Q: How does a small helical binder grip a surface where greasy side chains lie among acidic ones?

A: It must cover the greasy ones without leaving charged or polar groups unpartnered. The target here is a bacterial AAA+ ATPase domain-containing protein. All structures and binding effects that follow are computed, not measured.

Q: The target sequence is: MSSKIIAVWGGSNSGKSTFASNLACALSTRDQLVGLISSNLVFGELQIFFGQNVPPDKGLFRALSEDNPNIGEKFAESGESKNLFFLSAPTRYTGLLCDTVTLAQVEQMINAASVAFDILVIDEAAELTNPVSSVGLWLAETICTLHRPSISAQMWQQGVSDFVRELHIAEKQIHILQAPDGEFDDQTYREMTGLSFSFELPYVKRASELQNAGTPLYFHRDRACRDYGKVLEQIADRICGGGKP

The starting binder is: SRDERYRRALRRLLRMLEEADERGRPDLFGFLAIIAERNVPRFGFSDDPEVRELMREILDIIERHARRN

A model of the two together, with the target as the first chain:
């Protein structure tokens, strides 16, 4: 009765938090109960993405600190999907607990959530000094690694490439290309990284503004959001084994 | 500052290694040890004495664990 654990990873400014929240939306439309876990120990950005508050008796730090077999009660409703719930820092959290998180707390939280949900999506910090991110990558069966081509993305990939091989997580990775604004030489990025990309997400103009308005891109009807959603459906098919009912 | 960010990151890494070692989790310790060694710059990192001490402590716990296992 354990869930499928999907990590979403990538360098800063890769678009991974936008992708993680929207992938969770796509997965939740397939008769799958989906838990989306934020690794943000500083503030609760998912509250903004879904337009939903996390009250003080719920959220990430309650889930981490309590020996609670009813972990599902710590997740907030996403609002847009009855099958999607999220775990993040609560409203008015000031970041004071970010250095108190232990490996045991994270493992216990993820294991408990695995009983409560069919699929866990963990939005990983780029930095592996965050225990939610390091344990999440260790436990995940699939790691969706997002790349927005740029010099900084290339440097990030070069910086992690040796240890993802040593850690034996490279074989779990699905590399996803996020189209940047305007023209960029994707061929140079592919050559410099040596990566093959299984999926390519289109550029969505004003993606941050749309996400910060409280409705995920997946539910917007304009052409760019629909094209983005089509790629999310392909990735969800890959994760679920082609399992649209 | 840069040194404050490095001190925070190194303290977290050390605590995670100490926890994994104390709990008798060699697979998790090995995973974290690789992360620590690749994320801790060896040279030109900082003149800060605490950063240098934390780096030494991280290498020491990794070496000690390797001798036992």
């Amino acid at each position: 009765m354990s869930s499928k654990i999907i990590a979403v990873w990538g360098g800063s400014n890769s678009g991974k938090s936008t992708f993680a929240s929207n992938l969770a939306c796509a997965l939740s439309t397939r008769d799958q109960l989906v838990g989306l876990i934020s690794s943000n120990l500083v503030f609760g950005e998912l509250q903004i993405f879904f337009g939903q508050n996390v009250p003080p008796d719920k959220g990430l730090f309650r889930a981490l600190s309590e020996d609670n077999p009813n972990i599902g009660e710590k997740f907030a409703e996403s609002g847009e999907s009855k099958n999607l719930f999220f775990l993040s820092a609560p409203t008015r959290y000031t970041g004071l607990l970010c250095d108190t998180v232990t490996l045991a707390q994270v493992e216990q939280m993820i294991n408990a959530a695995s009983v409560a949900f069919d699929i866990l999506v963990i939005d990983e910090a780029a930095e592996l000094t965050n225990p939610v991110s390091s344990v999440g990558l260790w436990l995940a069966e699939t790691i969706c690694t997002l790349h927005r081509p740029s010099i900084s993305a290339q440097m990030w990939q070069q910086g992690v490439s040796d240890f993802v091989r040593e850690l034996h997580i490279a074989e779990k990775q699905i590399h996803i290309l996020q189209a940047p604004d305007g023209e960029f030489d994707d061929q140079t990025y592919r050559e410099m990284t040596g990566l093959s990309f299984s999926f390519e997400l289109p550029y969505v103009k004003r993606a941050s503004e749309l996400q910060n308005a409280g409705t995920p891109l997946y539910f917007h009807r304009d052409r760019a959001c629909r094209d983005y959603g089509k790629v999310l459906e392909q990735i969800a098919d890959r994760i679920c084994g082609g399992g649209k009912p | 500052s840069r040194d404050e960010r490095y001190r925070r990151a190194l303290r977290r890494l050390l605590r995670m290694l100490e926890e994994a070692d104390e709990r008798g989790r060699p697979d998790l310790f090995g995973f974290l040890a690789i992360i620590a060694e690749r994320n801790v710059p060896r040279f030109g990192f900082s003149d800060d004495p605490e950063v240098r001490e934390l780096m030494r402590e991280i290498l020491d716990i990794i070496e000690r664990h390797a001798r036992r296992n």

How do they meet?

A: Binder helix 1 lies along target Asp99, Leu103 and Thr129, while helix 2 covers Trp138, Phe163 and Leu167. The binder has 69 residues, so higher numbers always belong to the target. Each trial modifies the parent sequence, the best so far.

Q: In helix 2, Pro26 has no steady contact, Arg38 touches Phe163 and pairs with Glu166, and Asn39 grazes Phe163. Which way does affinity move with aspartate, tryptophan and glutamate in their respective places?

A: Upward, by prediction, and this becomes the parent sequence. Trp38 packs against Leu128, Val160 and Phe163. Glu39 touches Thr129 and hydrogen-bonds to the Leu128 backbone, while Asp26 stays free. Covering greasy surface may outweigh the lost salt bridge, but no replacement is isolated.

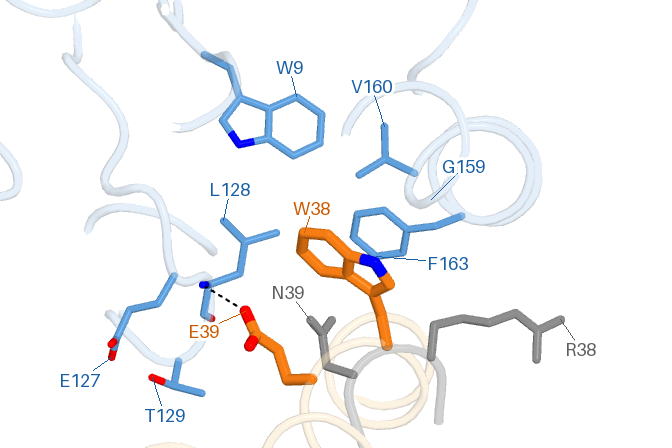
Trp38 and Glu39 near Leu128, Thr129 and Phe163, with old side chains gray, new ones orange and target residues blue. Here and below, any dashes link polar atoms that lie close in one sampled model; the description keeps to bonds found in a majority of the models.

Q: Arg23 pairs with Glu107, Phe31 nestles against Leu137, Trp138 and Leu167, and Glu37 sits near the like-charged Glu166. Are glutamine, proline and serine in their respective places worthwhile?

A: Probably not; predicted binding falls sharply, with no reliable binding arrangement. Losing the aromatic ring is a plausible cause, though the other replacements may contribute.

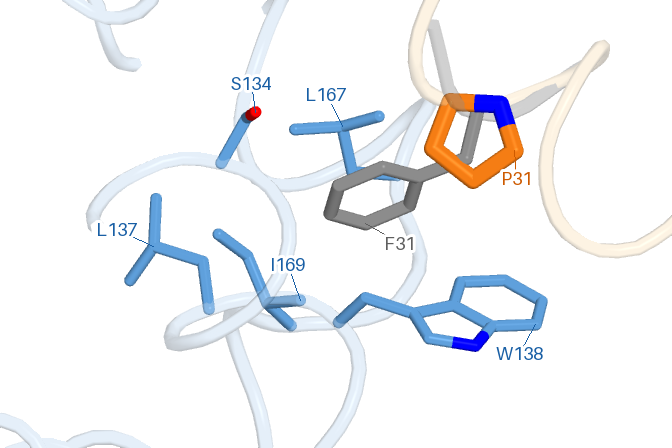
Proline in place of Phe31, overlaid on the parent complex near Leu137, Trp138 and Leu167.

Q: Would arginine alone in place of Glu37, beside Glu166, hurt the grip?

A: No, predicted binding holds steady. Arg37 forms a salt bridge with Glu166, perhaps too exposed to water to matter. Glu37 stays.

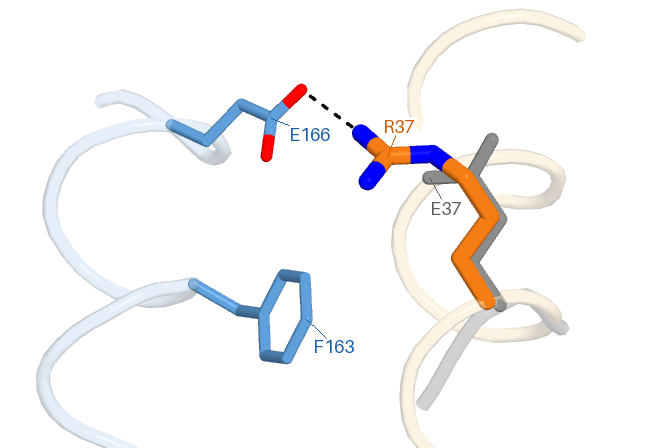
Arginine in place of Glu37, with Phe163 and Glu166.

Q: Arg15 in helix 1 hydrogen-bonds to the Asp99 backbone. Could alanine in its place boost affinity?

A: No, predicted binding stays level. Ala15 makes no lasting contact and Trp38 leaves Leu128, so both interactions seem dispensable. The parent sequence is unchanged.

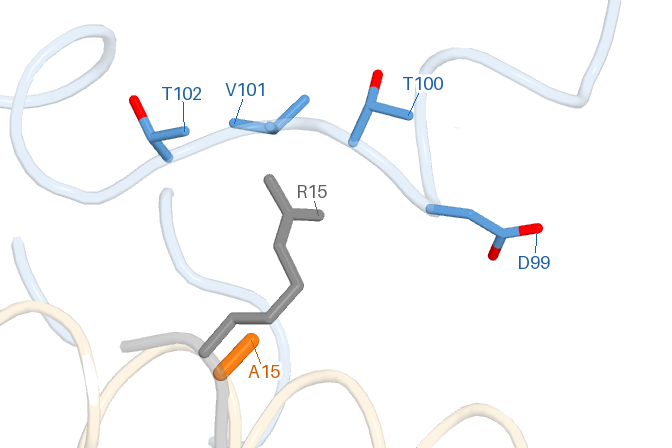
Alanine in place of Arg15, near Asp99 and Thr100.

Q: Arg23 pairs with Glu107, Leu28 rests on Trp138, and Ile34 touches Phe163, Glu166 and Leu167. Where does affinity go with glutamine in place of Arg23 and Ile34, and aspartate in place of Leu28?

A: Steeply downward in the prediction, with no dependable placement. Polar groups facing the greasy patch probably shed water without compensation, though the lost salt bridge may also count.

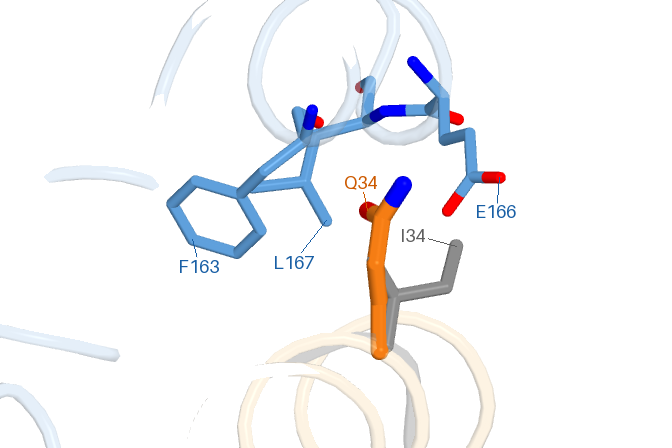
Glutamine in place of Ile34, overlaid on the parent complex near Phe163, Glu166 and Leu167.

Q: Asp27 touches Trp138, Ile34 has those same neighbors, and Glu39 bonds to the Leu128 backbone. Is it worth putting glutamate, proline and glutamine in their respective places?

A: Probably not; a large loss is predicted. The binder's position becomes uncertain, and this trial cannot separate the causes.

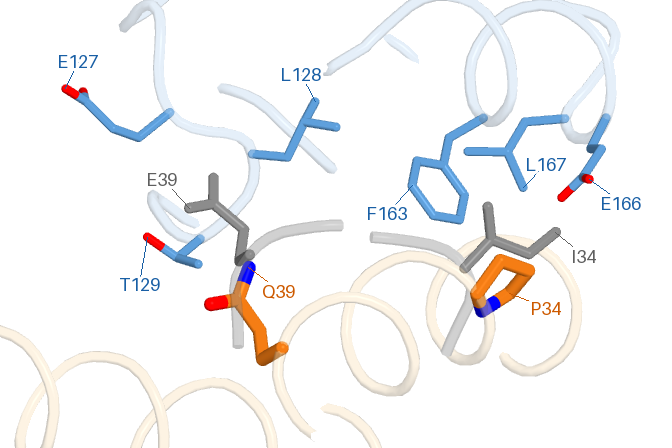
Proline in place of Ile34 and glutamine in place of Glu39, with Leu128, Thr129, Phe163 and Leu167.

Q: Arg12 in helix 1 hydrogen-bonds to Thr129, including its backbone. Would aspartate in its place hurt?

A: Yes, predicted binding weakens greatly, and no convincing complex emerges. Aspartate is short, cannot donate those bonds, and probably repels Asp99, the arginine's salt-bridge partner in the starting design.

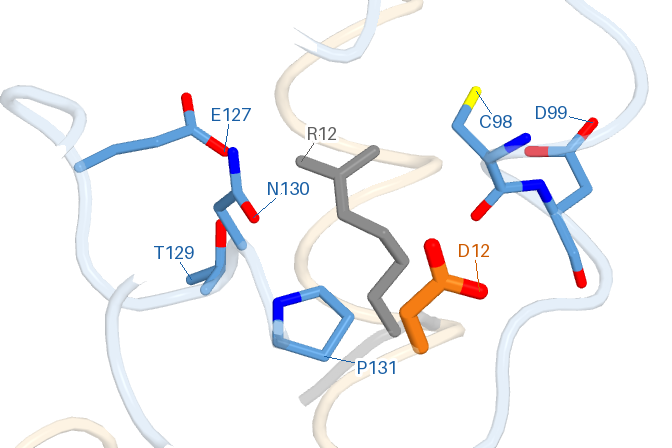
Aspartate in place of Arg12, overlaid on the parent complex near Asp99, Glu127 and Thr129.

Q: Could proline alone in place of Ile34, against Phe163, Glu166 and Leu167, boost affinity?

A: Yes, a gain is predicted, and it joins the parent sequence. Pro34 keeps Glu166 and Leu167, Phe31 reaches Ile169, and Glu37 leaves Glu166, though Trp38 loses Leu128. Proline usually strains a helix, but here it may reseat its neighbors favorably. The earlier loss with Pro34 therefore seems to involve its companion replacements.

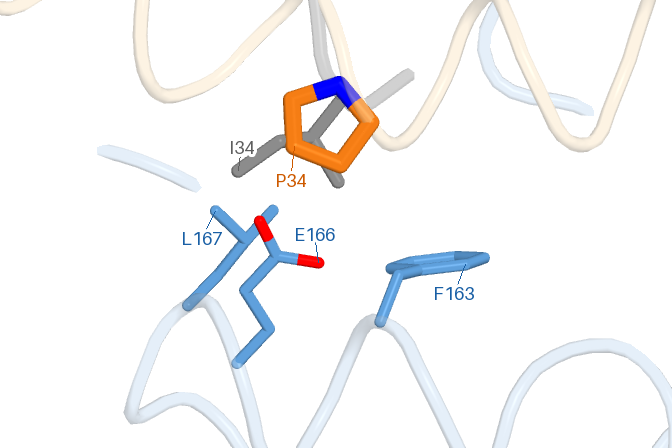
Proline in place of Ile34, with Phe163, Glu166 and Leu167.

Q: Ala9 in helix 1 rests on Thr129. Which way does affinity move with glutamate in its place?

A: It stays put, by prediction. Glu9 still touches Thr129, suggesting room for a longer side chain, while Arg12 loses its bond to that residue's backbone. Ala9 is retained.

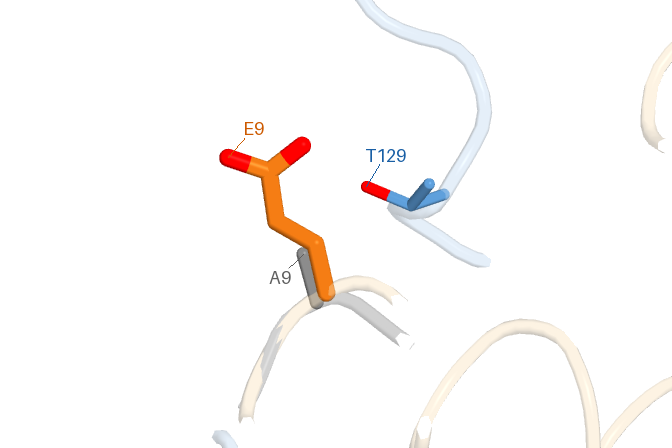
Glutamate in place of Ala9, beside Thr129.

Q: Ala9 touches Thr129, Leu13 brushes it, and Leu32 packs against Leu103. Are isoleucine, glutamate and asparagine in their respective places worth trying?

A: Probably not; computed binding drops heavily, without a trustworthy arrangement. Making both leucines polar may disrupt the interface or the packing between the binder's helices.

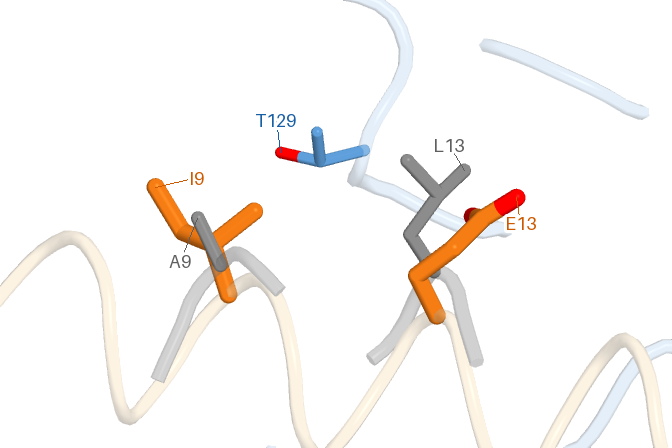
Isoleucine in place of Ala9 and glutamate in place of Leu13, overlaid on the parent complex near Thr129.

Q: Glu19 in helix 1 touches Thr102 and bonds to the backbone of Leu103 and Ala104. Ile35 contacts Leu128, Phe163 and Leu167, and Glu39 bonds to Leu128. Would proline, aspartate and glutamine in their respective places hurt?

A: Yes, badly, according to the prediction, which finds no secure placement. Proline cannot make Glu19's bonds, and Asp35 would bring charge into a greasy hollow. Either might suffice.

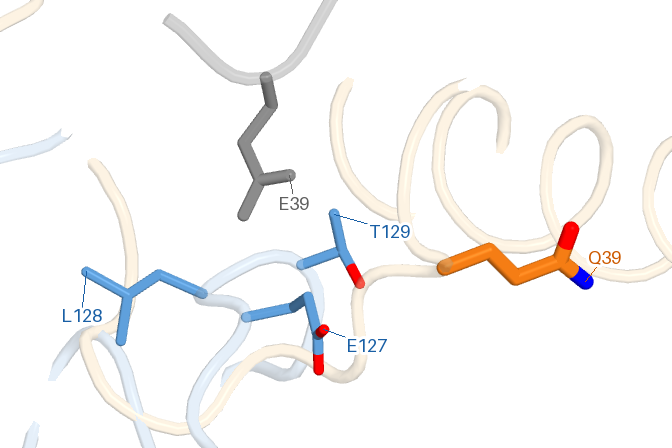
Glutamine in place of Glu39, overlaid on the parent complex near Glu127, Leu128 and Thr129.

Q: Could asparagine alone in place of Ala9, against Thr129, boost affinity?

A: No, predicted binding is much reduced. The binder shifts and Asn9 only grazes Trp138, while Arg12 loses its bond to the Thr129 backbone and Arg23 leaves Ala104. The contacts do not explain why it moves.

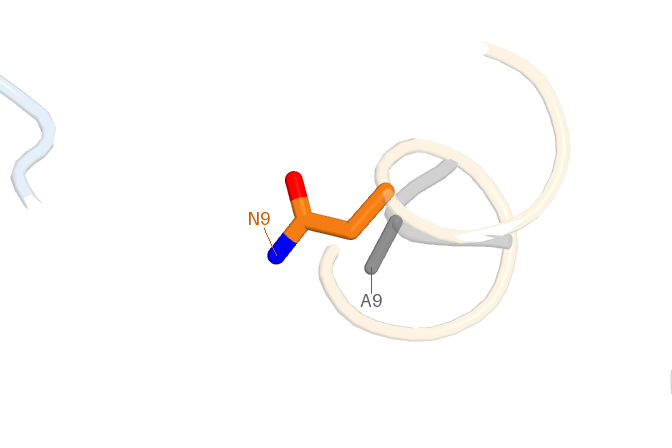
Asparagine in place of Ala9, with the old binder overlaid on the new pose and no target residue near enough to draw.

Q: Where does affinity go with methionine in place of Glu19, the backbone partner of Leu103 and Ala104?

A: Far downward, by prediction, with no credible complex. Methionine has similar reach but no carboxylate, suggesting that accepting hydrogen bonds from those backbone NH groups matters more than packing.

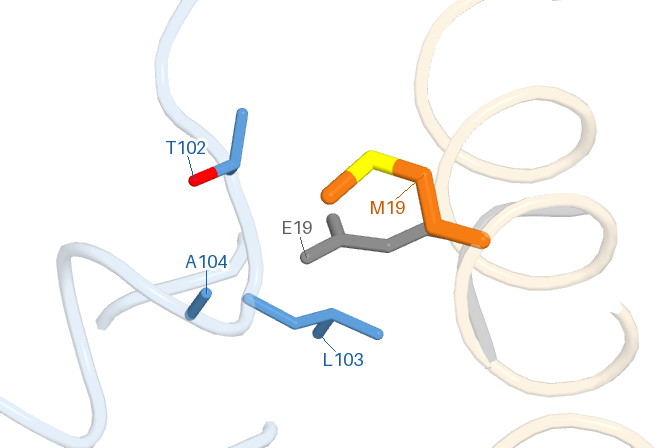
Methionine in place of Glu19, overlaid on the parent complex near Thr102, Leu103 and Ala104.

Q: Ala9 touches Thr129, while Pro41 and Phe43 in helix 2 have no steady target contact. Are asparagine, arginine and alanine in their respective places worthwhile?

A: Probably, yes. A gain is predicted, making this the parent sequence. Asn9 hydrogen-bonds to Glu127 and Thr129. Arg12 now packs against Thr129 without the backbone bond, and Glu39 lets go of the target. Arg41 and Ala43 form no lasting contacts, yet Asn9 alone fares poorly, so they may act through the binder's shape.

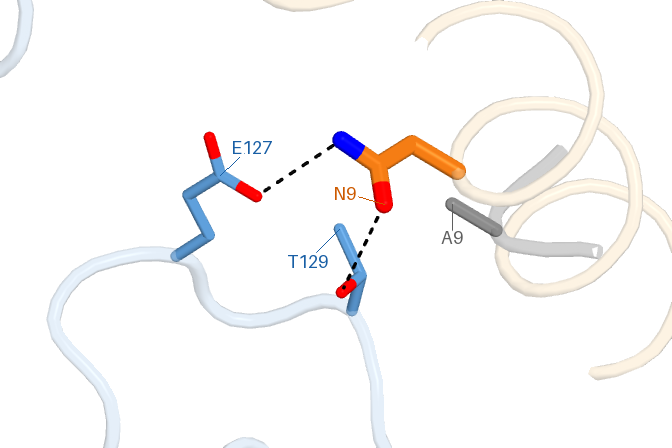
Asparagine in place of Ala9, with Glu127 and Thr129.

Q: Glu19 holds the target backbone, Arg25 in the binder's loop pairs with Glu107, and Glu39 is now free. Would proline, lysine and aspartate in their respective places hurt?

A: Yes, predicted binding weakens severely, and the placement is unreliable. Losing Glu19 is the likeliest cause, given the methionine result, and proline may also distort helix 1.

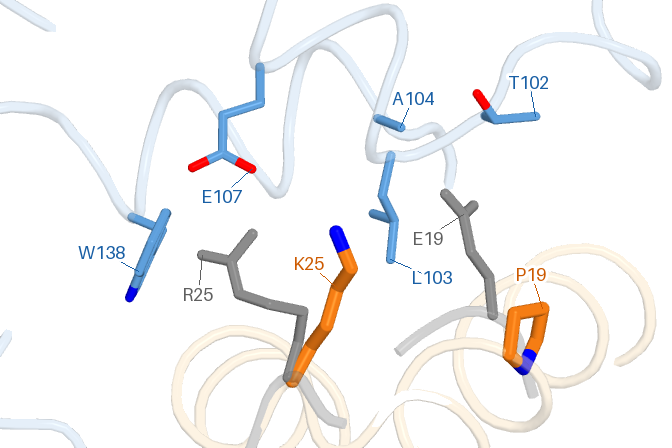
Proline in place of Glu19 and lysine in place of Arg25, overlaid on the parent complex near Leu103, Ala104 and Glu107.

Q: Which design comes out best?

A: The one carrying Asn9, Asp26, Pro34, Trp38, Glu39, Arg41 and Ala43. Its predicted binding is far better than the starting design's, with a confidently modelled interface.

Its sequence is: SRDERYRRNLRRLLRMLEEADERGRDDLFGFLAPIAEWEVRRAGFSDDPEVRELMREILDIIERHARRN

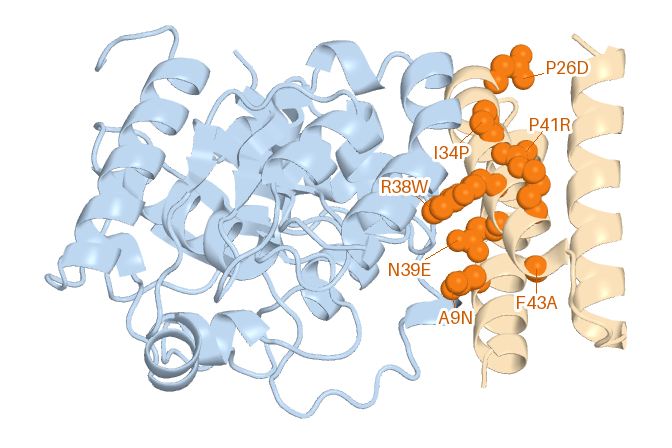
The final complex, with the target pale blue, the binder pale orange and side chains differing from the start as orange spheres.

Q: What does this target want from a binder?

A: The predictions favor glutamate at binder position 19, facing the Leu103 and Ala104 backbone, and arginine at 12, between Asp99 and Thr129. Proline at 34 also has support from a single replacement.

With less direct evidence, they favor a nonpolar face: Met16 and Leu32 on Leu103, Leu28 and Phe31 on Trp138, Ile35 on Leu167, and Trp38 on Val160 and Phe163. Around it, Arg25 and Arg42 pair with Glu107 and Glu127. Asn9 is favored only alongside the replacements at 41 and 43, and positions 15 and 37 appear tolerant.

They argue against an acid at 12, losing the carboxylate at 19, and combinations that put polar side chains on the nonpolar face.